The site on this YHS domain protein posed a mixed chemical problem: a binder had to cover aromatic and aliphatic side chains while accommodating the lysines and carboxylates around them.

Target sequence: MKFKQFLVRITAALVLFSGAASASDYSTIALAVGGYDLVSYHKGSGPTSGNGHNLANHKGNIYAFSNAKNKSAFESNPEKYLPAYGGFCAYGASLGKKFYGDPTVYKVVDGTLYLNLDKKVQSIWNKDISGNISEANNLWSSIKYVPAAEL

Starting minibinder: MDEALEKFLEKFDPRRNSPSQLDLMLDLVEYLRKTYGVSYSIARDFMRRLLSGRADSDEARKLFEELRERVRRSR

A model of the two together, with the target as the first chain:
Amino acid sequence: MKFKQFLVRITAALVLFSGAASASDYSTIALAVGGYDLVSYHKGSGPTSGNGHNLANHKGNIYAFSNAKNKSAFESNPEKYLPAYGGFCAYGASLGKKFYGDPTVYKVVDGTLYLNLDKKVQSIWNKDISGNISEANNLWSSIKYVPAAEL
Amino acid sequence: MDEALEKFLEKFDPRRNSPSQLDLMLDLVEYLRKTYGVSYSIARDFMRRLLSGRADSDEARKLFEELRERVRRSR
Repeated sequence: MKFKQFLVRITAALVLFSGAASASDYSTIALAVGGYDLVSYHKGSGPTSGNGHNLANHKGNIYAFSNAKNKSAFESNPEKYLPAYGGFCAYGASLGKKFYGDPTVYKVVDGTLYLNLDKKVQSIWNKDISGNISEANNLWSSIKYVPAAEL
Repeated sequence: MDEALEKFLEKFDPRRNSPSQLDLMLDLVEYLRKTYGVSYSIARDFMRRLLSGRADSDEARKLFEELRERVRRSR
């Protein structure tokens, strides 16, 4: 009678099933860039919210898209659609600082998405866009991997 | 010493990374623009140098005097 071996196999399957059930709590995962569709920023109508049917994982971040076409466009060339400076405030980056970049406070310049902390910051960033971008680009390699609290 | 700079230094902490710190920096940029007529690029460069140097009060005053002299020579 192989009854004991059968019980061991059932127990192992139940353990695996229990572990899989505990891994289903991904609903608490925050969406990158406020869940806005990164490809949609480059459209004339402005950004749209992504949805749960069109998710992409890129370097551990979860991005949402409005449709499968936009998801595929991002997956084919993520660097084209990712915001500059890791999505931190572009004016802050020009000062060597990392401040929150508001997904609703944006500008696309020469095909690149830039975010700002708020409309007040964006208004001053707009006064010298090319200079702010140049300075932030010069600084970014030195601050990219430094935590915001250490800058 | 310039009263606006002193008020800035009383509230500014370059080791804090908060929206209130950015607001202080924007206020100083606009002050420099209005008072000394500097370009936004010059004001941004001054703020970046102040931040990156971990400036104490004396270093900040030195940077400000450099800015005053730079503006005077550019006139």

The binder had 75 residues, so every higher residue number below belongs to the target. Its second helix lay against Tyr91, Phe99, Leu117, Lys120, Val121 and Ile124, and its third reached Leu95, Lys127, Asp128 and their neighbours. The loop before helix 2 met Lys97, Lys98 and Phe99. All structures were predicted, and the binding outcomes came from scoring their interfaces, with nothing measured. Each step started from the current lead, the best design up to that point.

Step 1 made the change Leu26→Phe in helix 2, where the leucine had rested against the target's Tyr91, Lys120, Val121 and Ile124. Predicted affinity decreased sharply, and the complex could no longer be modelled with confidence. The rigid ring was probably too bulky for the space among these side chains.

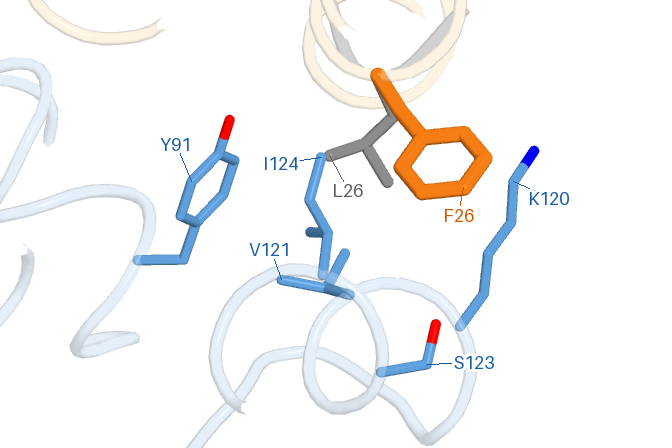
Leu26→Phe, with the old side chain in gray, the new one in orange, and target residues including Tyr91, Lys120, Val121 and Ile124 in blue. Each close-up shows one of several predicted models, with close polar atoms joined by dashes; only those that persist from model to model count as bonds in the text.

Step 2 tried Val29→Ile/Glu30→Ala further along that helix. The valine had grazed Tyr91, and the glutamate had lain against Ile124. A large decrease in predicted affinity followed, with no reliable binding arrangement. Either extra bulk at position 29 or lost packing at 30 could have been responsible.

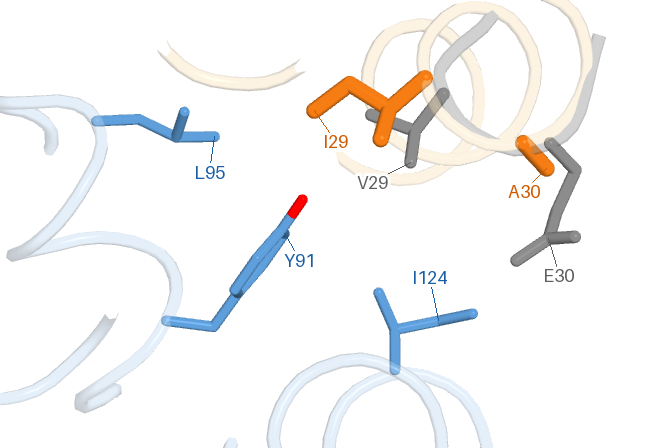
Val29→Ile/Glu30→Ala beside the target's Tyr91, Leu95 and Ile124.

Step 3 combined Ser18→Thr/Leu22→Phe/Met47→Pro. The loop serine had brushed Phe99, Leu22 had nestled among Tyr91, Phe99, Leu117 and Val121, and Met47 in helix 3 had touched Leu95. Predicted affinity decreased greatly, and the binder's placement became uncertain. Proline may have disrupted helix 3, or phenylalanine may have crowded an enclosed position.

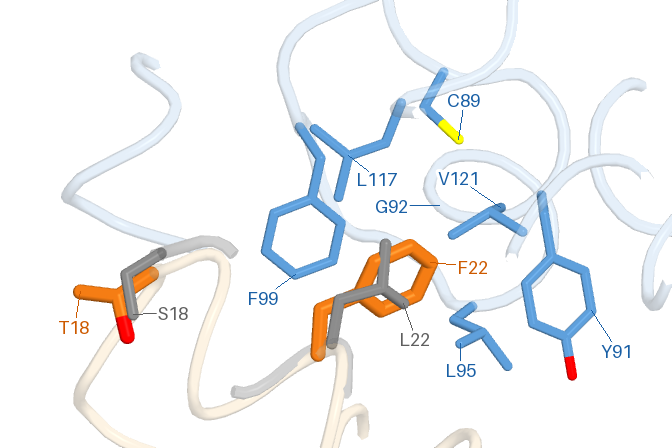
Leu22→Phe and Ser18→Thr, with target residues including Tyr91, Phe99, Leu117 and Val121.

In step 4, Leu26→Arg/Ser41→Asn replaced the leucine beside Lys120 and Ile124, along with a helix 3 serine that just reached Asp128. The pair decreased predicted affinity steeply and gave no dependable complex. A long, positive side chain was probably a poor match for a nonpolar patch next to a lysine.

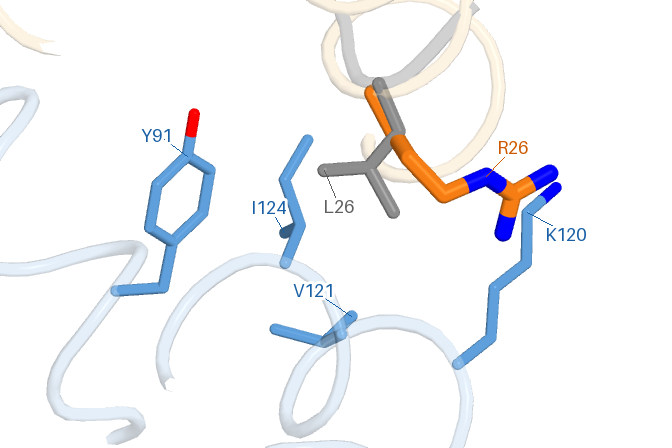
Leu26→Arg laid onto the earlier design's pose, near the target's Tyr91, Lys120, Val121 and Ile124.

Step 5 introduced Leu26→Val/Val29→Ala, shortening both the leucine amid Tyr91, Lys120, Val121 and Ile124 and the valine at the edge of Tyr91. Predicted affinity increased, and this variant became the current lead. Val26 kept the leucine's partners and Ala29 lightly touched Tyr91 and Ile124, while the binder's Arg48 stopped packing against Glu135 but kept their salt bridge. Smaller side chains may have let helix 2 settle more comfortably, though neither change was tested alone.

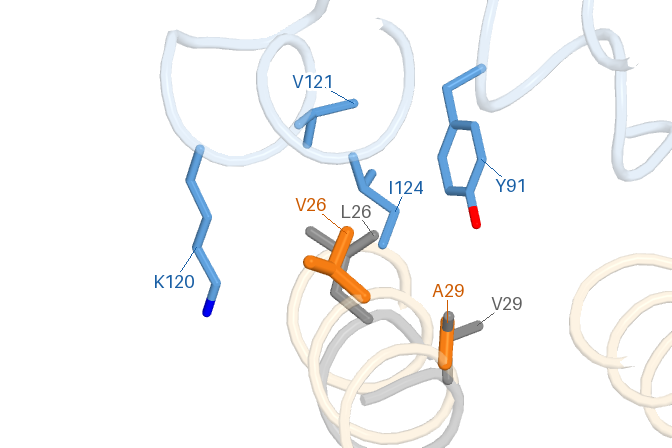
Leu26→Val/Val29→Ala facing the target's Tyr91, Lys120, Val121 and Ile124.

Step 6 was Pro19→Phe/Val26→Ile/Arg48→Tyr. Pro19 had touched Leu117, Val26 had sat in the patch around Tyr91, and Arg48 had leaned on Leu95 while pairing with Glu135. Predicted affinity decreased by a wide margin. Phe19 still met Leu117, but Ile26 lost Tyr91, Tyr48 touched Leu95 and Leu139 without a salt bridge, and the binder's Asn17 came off Phe99. These losses together may have outweighed the added nonpolar surface.

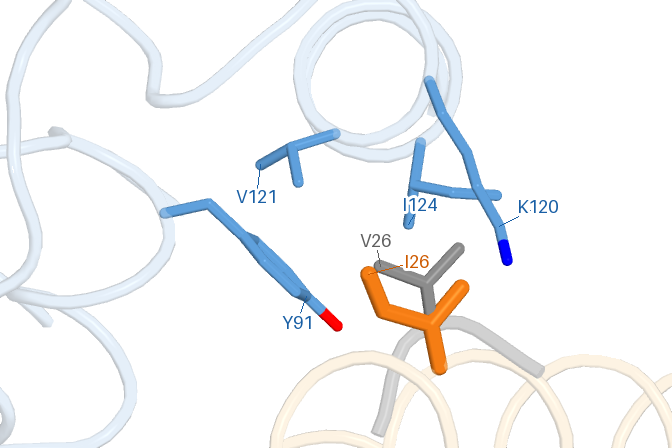
Val26→Ile among the target's Tyr91, Lys120, Val121 and Ile124.

Ala29→Leu/Tyr40→Asn/Arg44→Ala made up step 7. Ala29 had skimmed Tyr91 and Ile124, and Tyr40 had covered Ile124 and Lys127. Arg44, in helix 3, had formed a salt bridge with Asp128 and hydrogen bonds to Asn132 and the Gly131 backbone. The decrease in predicted affinity was large. Leu29 met Tyr91 and Asn40 hydrogen-bonded to the Lys127 backbone, but Ala44 only grazed Leu95. The binder's Leu51 also left Leu95, and its Arg33 approached the like-charged Lys127. Losing the Arg44 network was a likely contributor.

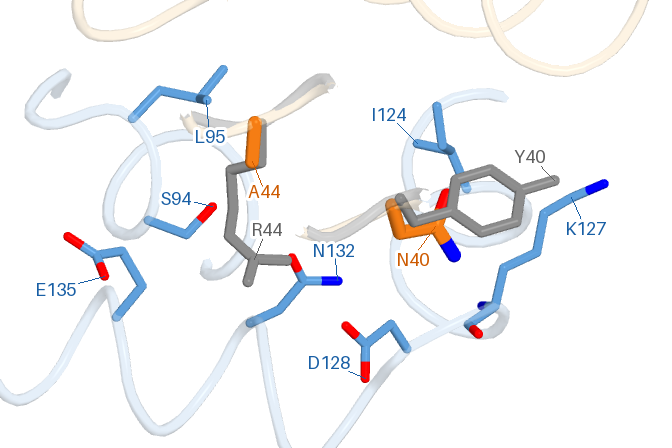
Arg44→Ala and Tyr40→Asn, with target residues including Ile124, Lys127, Asp128 and Asn132.

Step 8 tested Asn17→Phe/Glu30→Leu/Leu51→His. Asn17 had touched Phe99 and hydrogen-bonded to the backbones of Lys98 and Ala148, Glu30 had brushed Ile124, and Leu51 had rested on Leu95 and Lys97. Predicted affinity decreased heavily, leaving no trustworthy placement. Phenylalanine's inability to make those hydrogen bonds may have mattered, as may the more polar histidine beside Leu95.

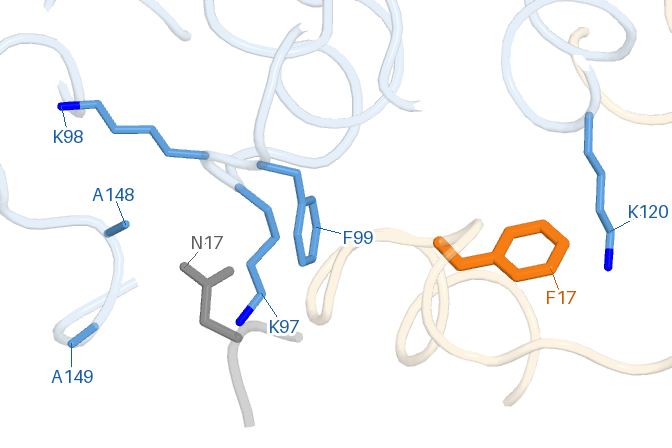
Asn17→Phe laid onto the earlier design's pose, near the target's Lys97, Lys98, Phe99 and Ala148.

Step 9 brought Asp23→Ser/Asp45→Ser/Met47→Asn. Asp23 had sat near the target's similarly charged Asp118, Asp45 had lacked a consistent partner, and Met47 had lain on Leu95. With these changes predicted affinity increased, and all were carried into the current lead. Ser23 hydrogen-bonded to Lys120, while Asn47 made only light contact with Tyr91 and Leu95. Trading repulsion for a hydrogen bond was a plausible reason, although the contributions could not be separated.

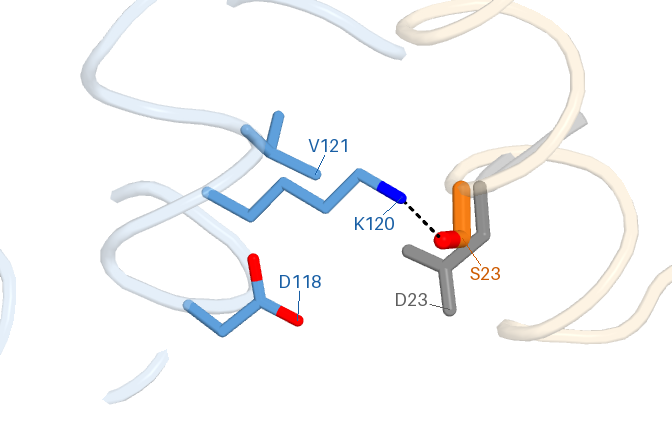
Asp23→Ser beside the target's Asp118, Lys120 and Val121.

In step 10, Ser18→Thr/Leu22→Ile/Arg44→Met altered the serine bordering Phe99, the leucine among Tyr91, Phe99, Leu117 and Val121, and the arginine paired with Asp128. Predicted affinity decreased severely, and no convincing complex emerged. Methionine could not supply arginine's charge, and isoleucine's branch near the backbone may have fitted poorly.

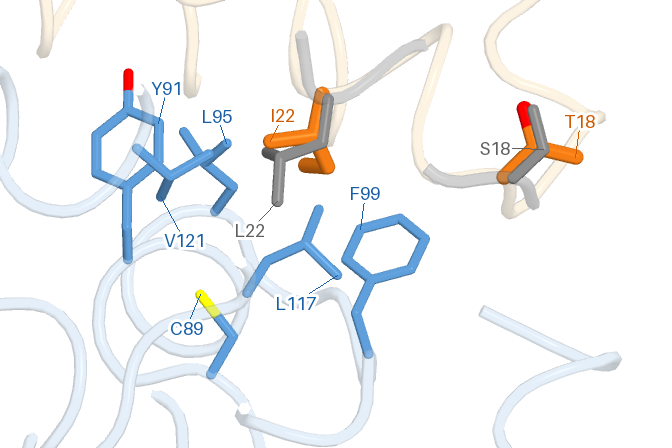
Leu22→Ile and Ser18→Thr, with target residues including Tyr91, Phe99, Leu117 and Val121.

Step 11, Asp27→Tyr/Arg44→Ser, replaced residues that had formed salt bridges with Lys120 and Asp128, respectively. The result was a steep decrease in predicted affinity, with the binding geometry unresolved. Removing a charge pair from each contacting helix probably left too little to position them.

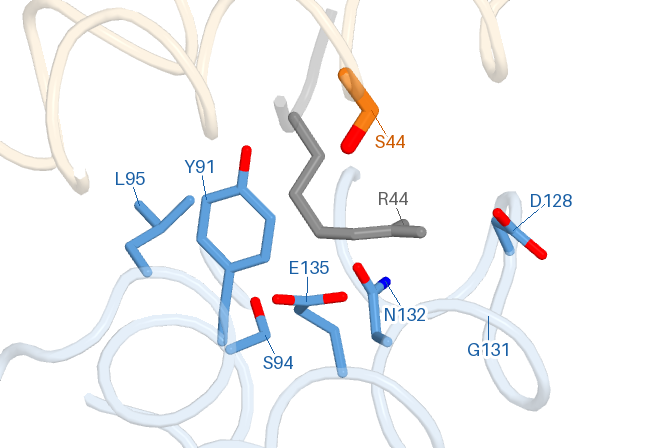
Arg44→Ser, with target residues including Leu95, Asp128, Gly131 and Asn132.

Step 12 applied Glu30→Asp/Arg44→Asp. Glu30 had just reached Ile124 and Lys127, whereas Arg44 had engaged Asp128, Gly131 and Asn132. Predicted affinity decreased strongly. Asp30 had no lasting contact, and Asp44 hydrogen-bonded to Tyr91 instead of the arginine's partners. The binder's Arg48 left Leu139 and gained hydrogen bonds to Ser94 and Asn132, which apparently could not offset reversing the charge near Asp128.

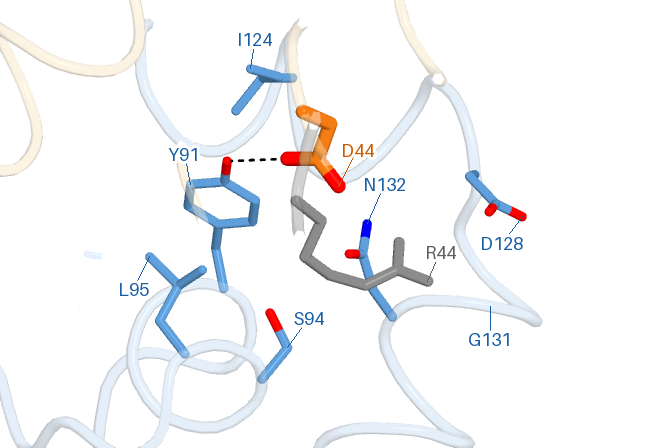
Arg44→Asp, with target residues including Tyr91, Ser94, Asp128 and Asn132.

Step 13 made Lys11→Arg/Asn17→Lys/Gln21→Gly. Of the old residues, only Asn17 had consistently met the target, touching Phe99 and hydrogen-bonding to the Ala148 backbone. This set greatly decreased predicted affinity. Lys17 contacted Leu151 and bonded to its backbone, but lay close to Lys97. Repulsion between the lysines may have hurt, and glycine may have loosened helix 2.

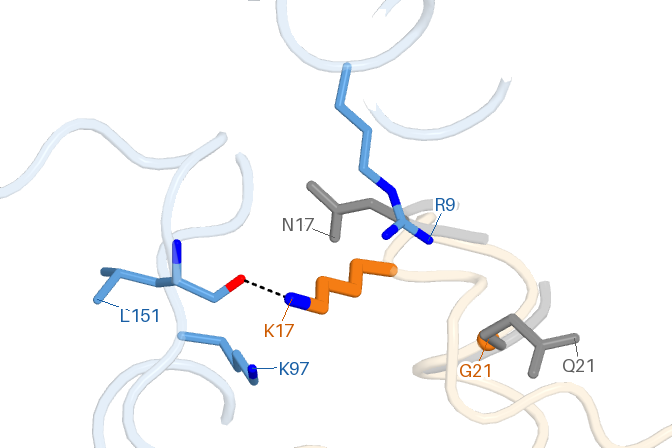
Asn17→Lys and Gln21→Gly, with the old binder laid onto the new pose near the target's Arg9, Lys97 and Leu151.

Step 14 was Leu5→Phe, in helix 1, where the leucine had made no regular contact with the target. Predicted affinity increased, making this the current lead. Phe5 had no regular target contact either, while the binder lost the Asn17 hydrogen bond to Ala148 and the Arg48 contact with Leu139. The contacts did not explain the gain; better packing within the binder was one possibility.

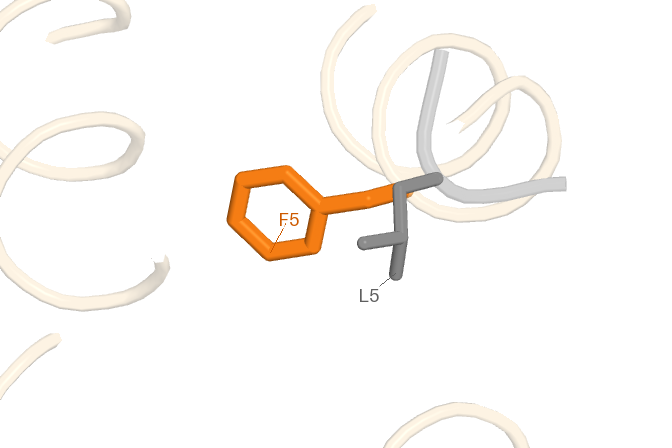
Leu5→Phe, with no target residue close enough to be drawn.

Step 15 paired Tyr40→Glu/Arg44→Ser, replacing the ring over Ile124 and Lys127 and the arginine that held Asp128, Gly131 and Asn132. Predicted affinity decreased. Glu40 kept only Lys127, and Ser44 skimmed Tyr91, Leu95 and Asn132. Elsewhere in the binder, Asn47 gained a hydrogen bond to Tyr91 and Leu22 reached Gly92, but Asn17 lost Lys98 and Phe99, and Arg33 neared Lys127. The new contacts seemed to compensate only in part.

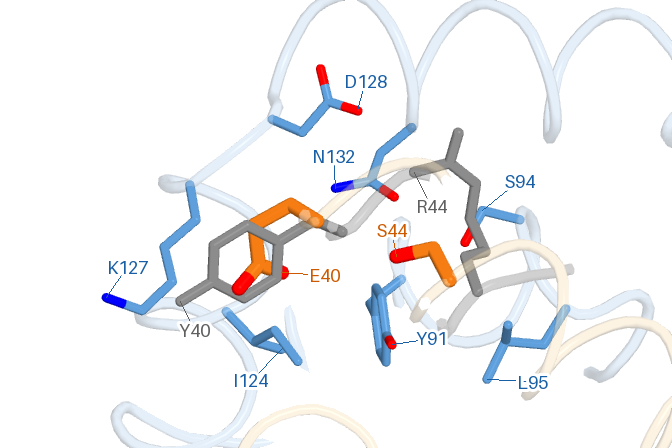
Tyr40→Glu/Arg44→Ser, with target residues including Ile124, Lys127, Asp128 and Asn132.

In step 16, Glu65→Arg reversed a charge in helix 4, at a position with no persistent target partner. Predicted affinity was essentially unchanged, so the current lead stayed. Arg65 found no partner either, though the binder's Arg48 regained Leu139. The position was probably too remote for its charge to matter.

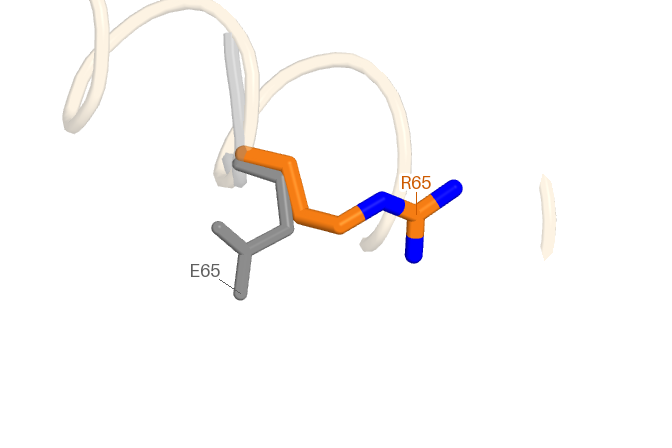
Glu65→Arg, with no target residue near enough to appear.

Step 17 tried Pro14→His/Val26→Tyr/Arg44→Tyr. Pro14 had made a backbone hydrogen bond to Lys97, Val26 had fitted among Tyr91, Lys120, Val121 and Ile124, and Arg44 had bridged to Asp128. Predicted affinity decreased drastically, and the binder could not be placed reliably. An oversized ring at 26 and the missing arginine were both plausible causes, with the histidine's part unknown.

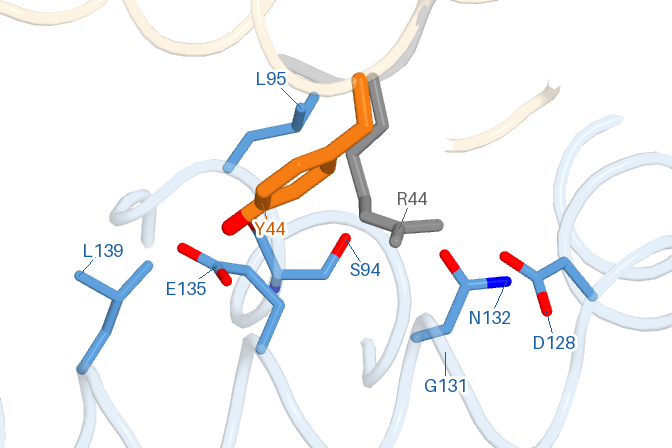
Arg44→Tyr laid onto the earlier design's pose, near the target's Leu95, Asp128, Gly131 and Asn132.

Step 18 introduced Pro19→Asp at the start of helix 2, where proline had rested on Leu117. Predicted affinity held about level, and the change was not kept. Asp19 still touched Leu117, suggesting that this contact did not require proline. Both residues generally suit the first turn of a helix.

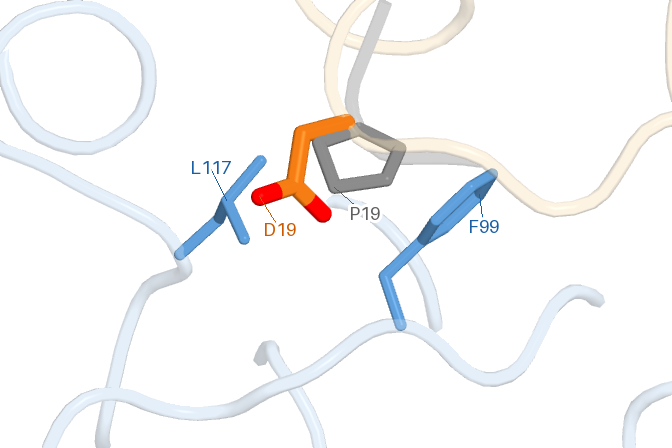
Pro19→Asp beside the target's Phe99 and Leu117.

Step 19 tested Ser41→Tyr/Leu51→Ile. The serine had grazed Asp128, and the leucine had touched Leu95 and Lys97. There was no appreciable shift in predicted affinity, and the current lead was retained. Tyr41 likewise only brushed Asp128, while Ile51 kept Lys97 but lost Leu95. Both positions may have had some latitude, unless opposing effects cancelled.

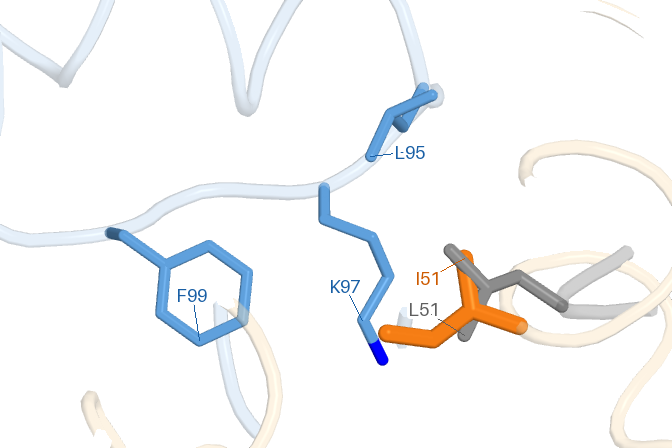
Leu51→Ile near the target's Leu95, Lys97 and Phe99.

The best design overall came from step 14. It carried Leu5→Phe/Asp23→Ser/Leu26→Val/Val29→Ala/Asp45→Ser/Met47→Asn, with a confidently modelled interface and a large increase in predicted affinity over the start.

Final sequence: MDEAFEKFLEKFDPRRNSPSQLSLMVDLAEYLRKTYGVSYSIARSFNRRLLSGRADSDEARKLFEELRERVRRSR

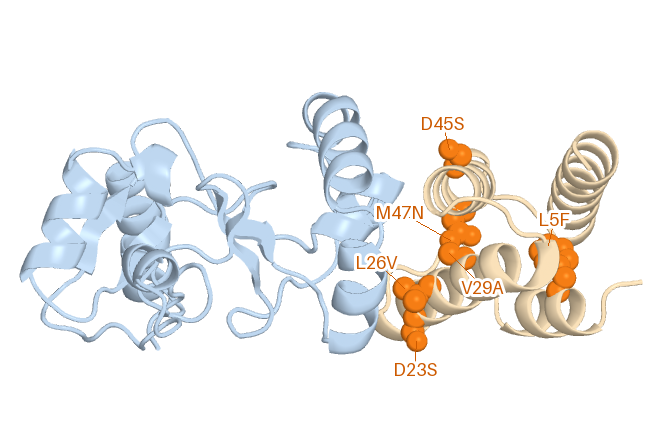
The whole final complex, with the target in pale blue, the binder in pale orange and the side chains that differ from the start as orange spheres.

Against this target, the predictions favored modestly sized aliphatic side chains on binder helix 2: Leu22 among Tyr91, Phe99, Leu117 and Val121, and Val26, accompanied by Ala29, toward Ile124. Beside them, the preferred design met Lys120 with a neutral Ser23 and an acidic Asp27. On helix 3, it used an aromatic Tyr40 over Ile124 and Lys127, a nonpolar Leu51 by Leu95 and Lys97, and a positive, hydrogen-bonding Arg44 against Asp128, Gly131 and Asn132. Every variant lacking Arg44 had lower predicted affinity, although each carried other changes too. In the binder's loop, Pro14 bonded to Lys97 through the backbone, and the small, polar Asn17 reached the Lys98 backbone. Phe5 was favored for reasons the interface did not reveal.

The clearest thing to avoid in these predictions was a bulky ring at binder position 26. Combined changes also argued, less firmly, against replacing Leu22 or Asn17, enlarging residue 29, putting proline or glycine within the contacting helices, and placing like charges next to the target's Lys97, Asp118, Lys120 or Asp128.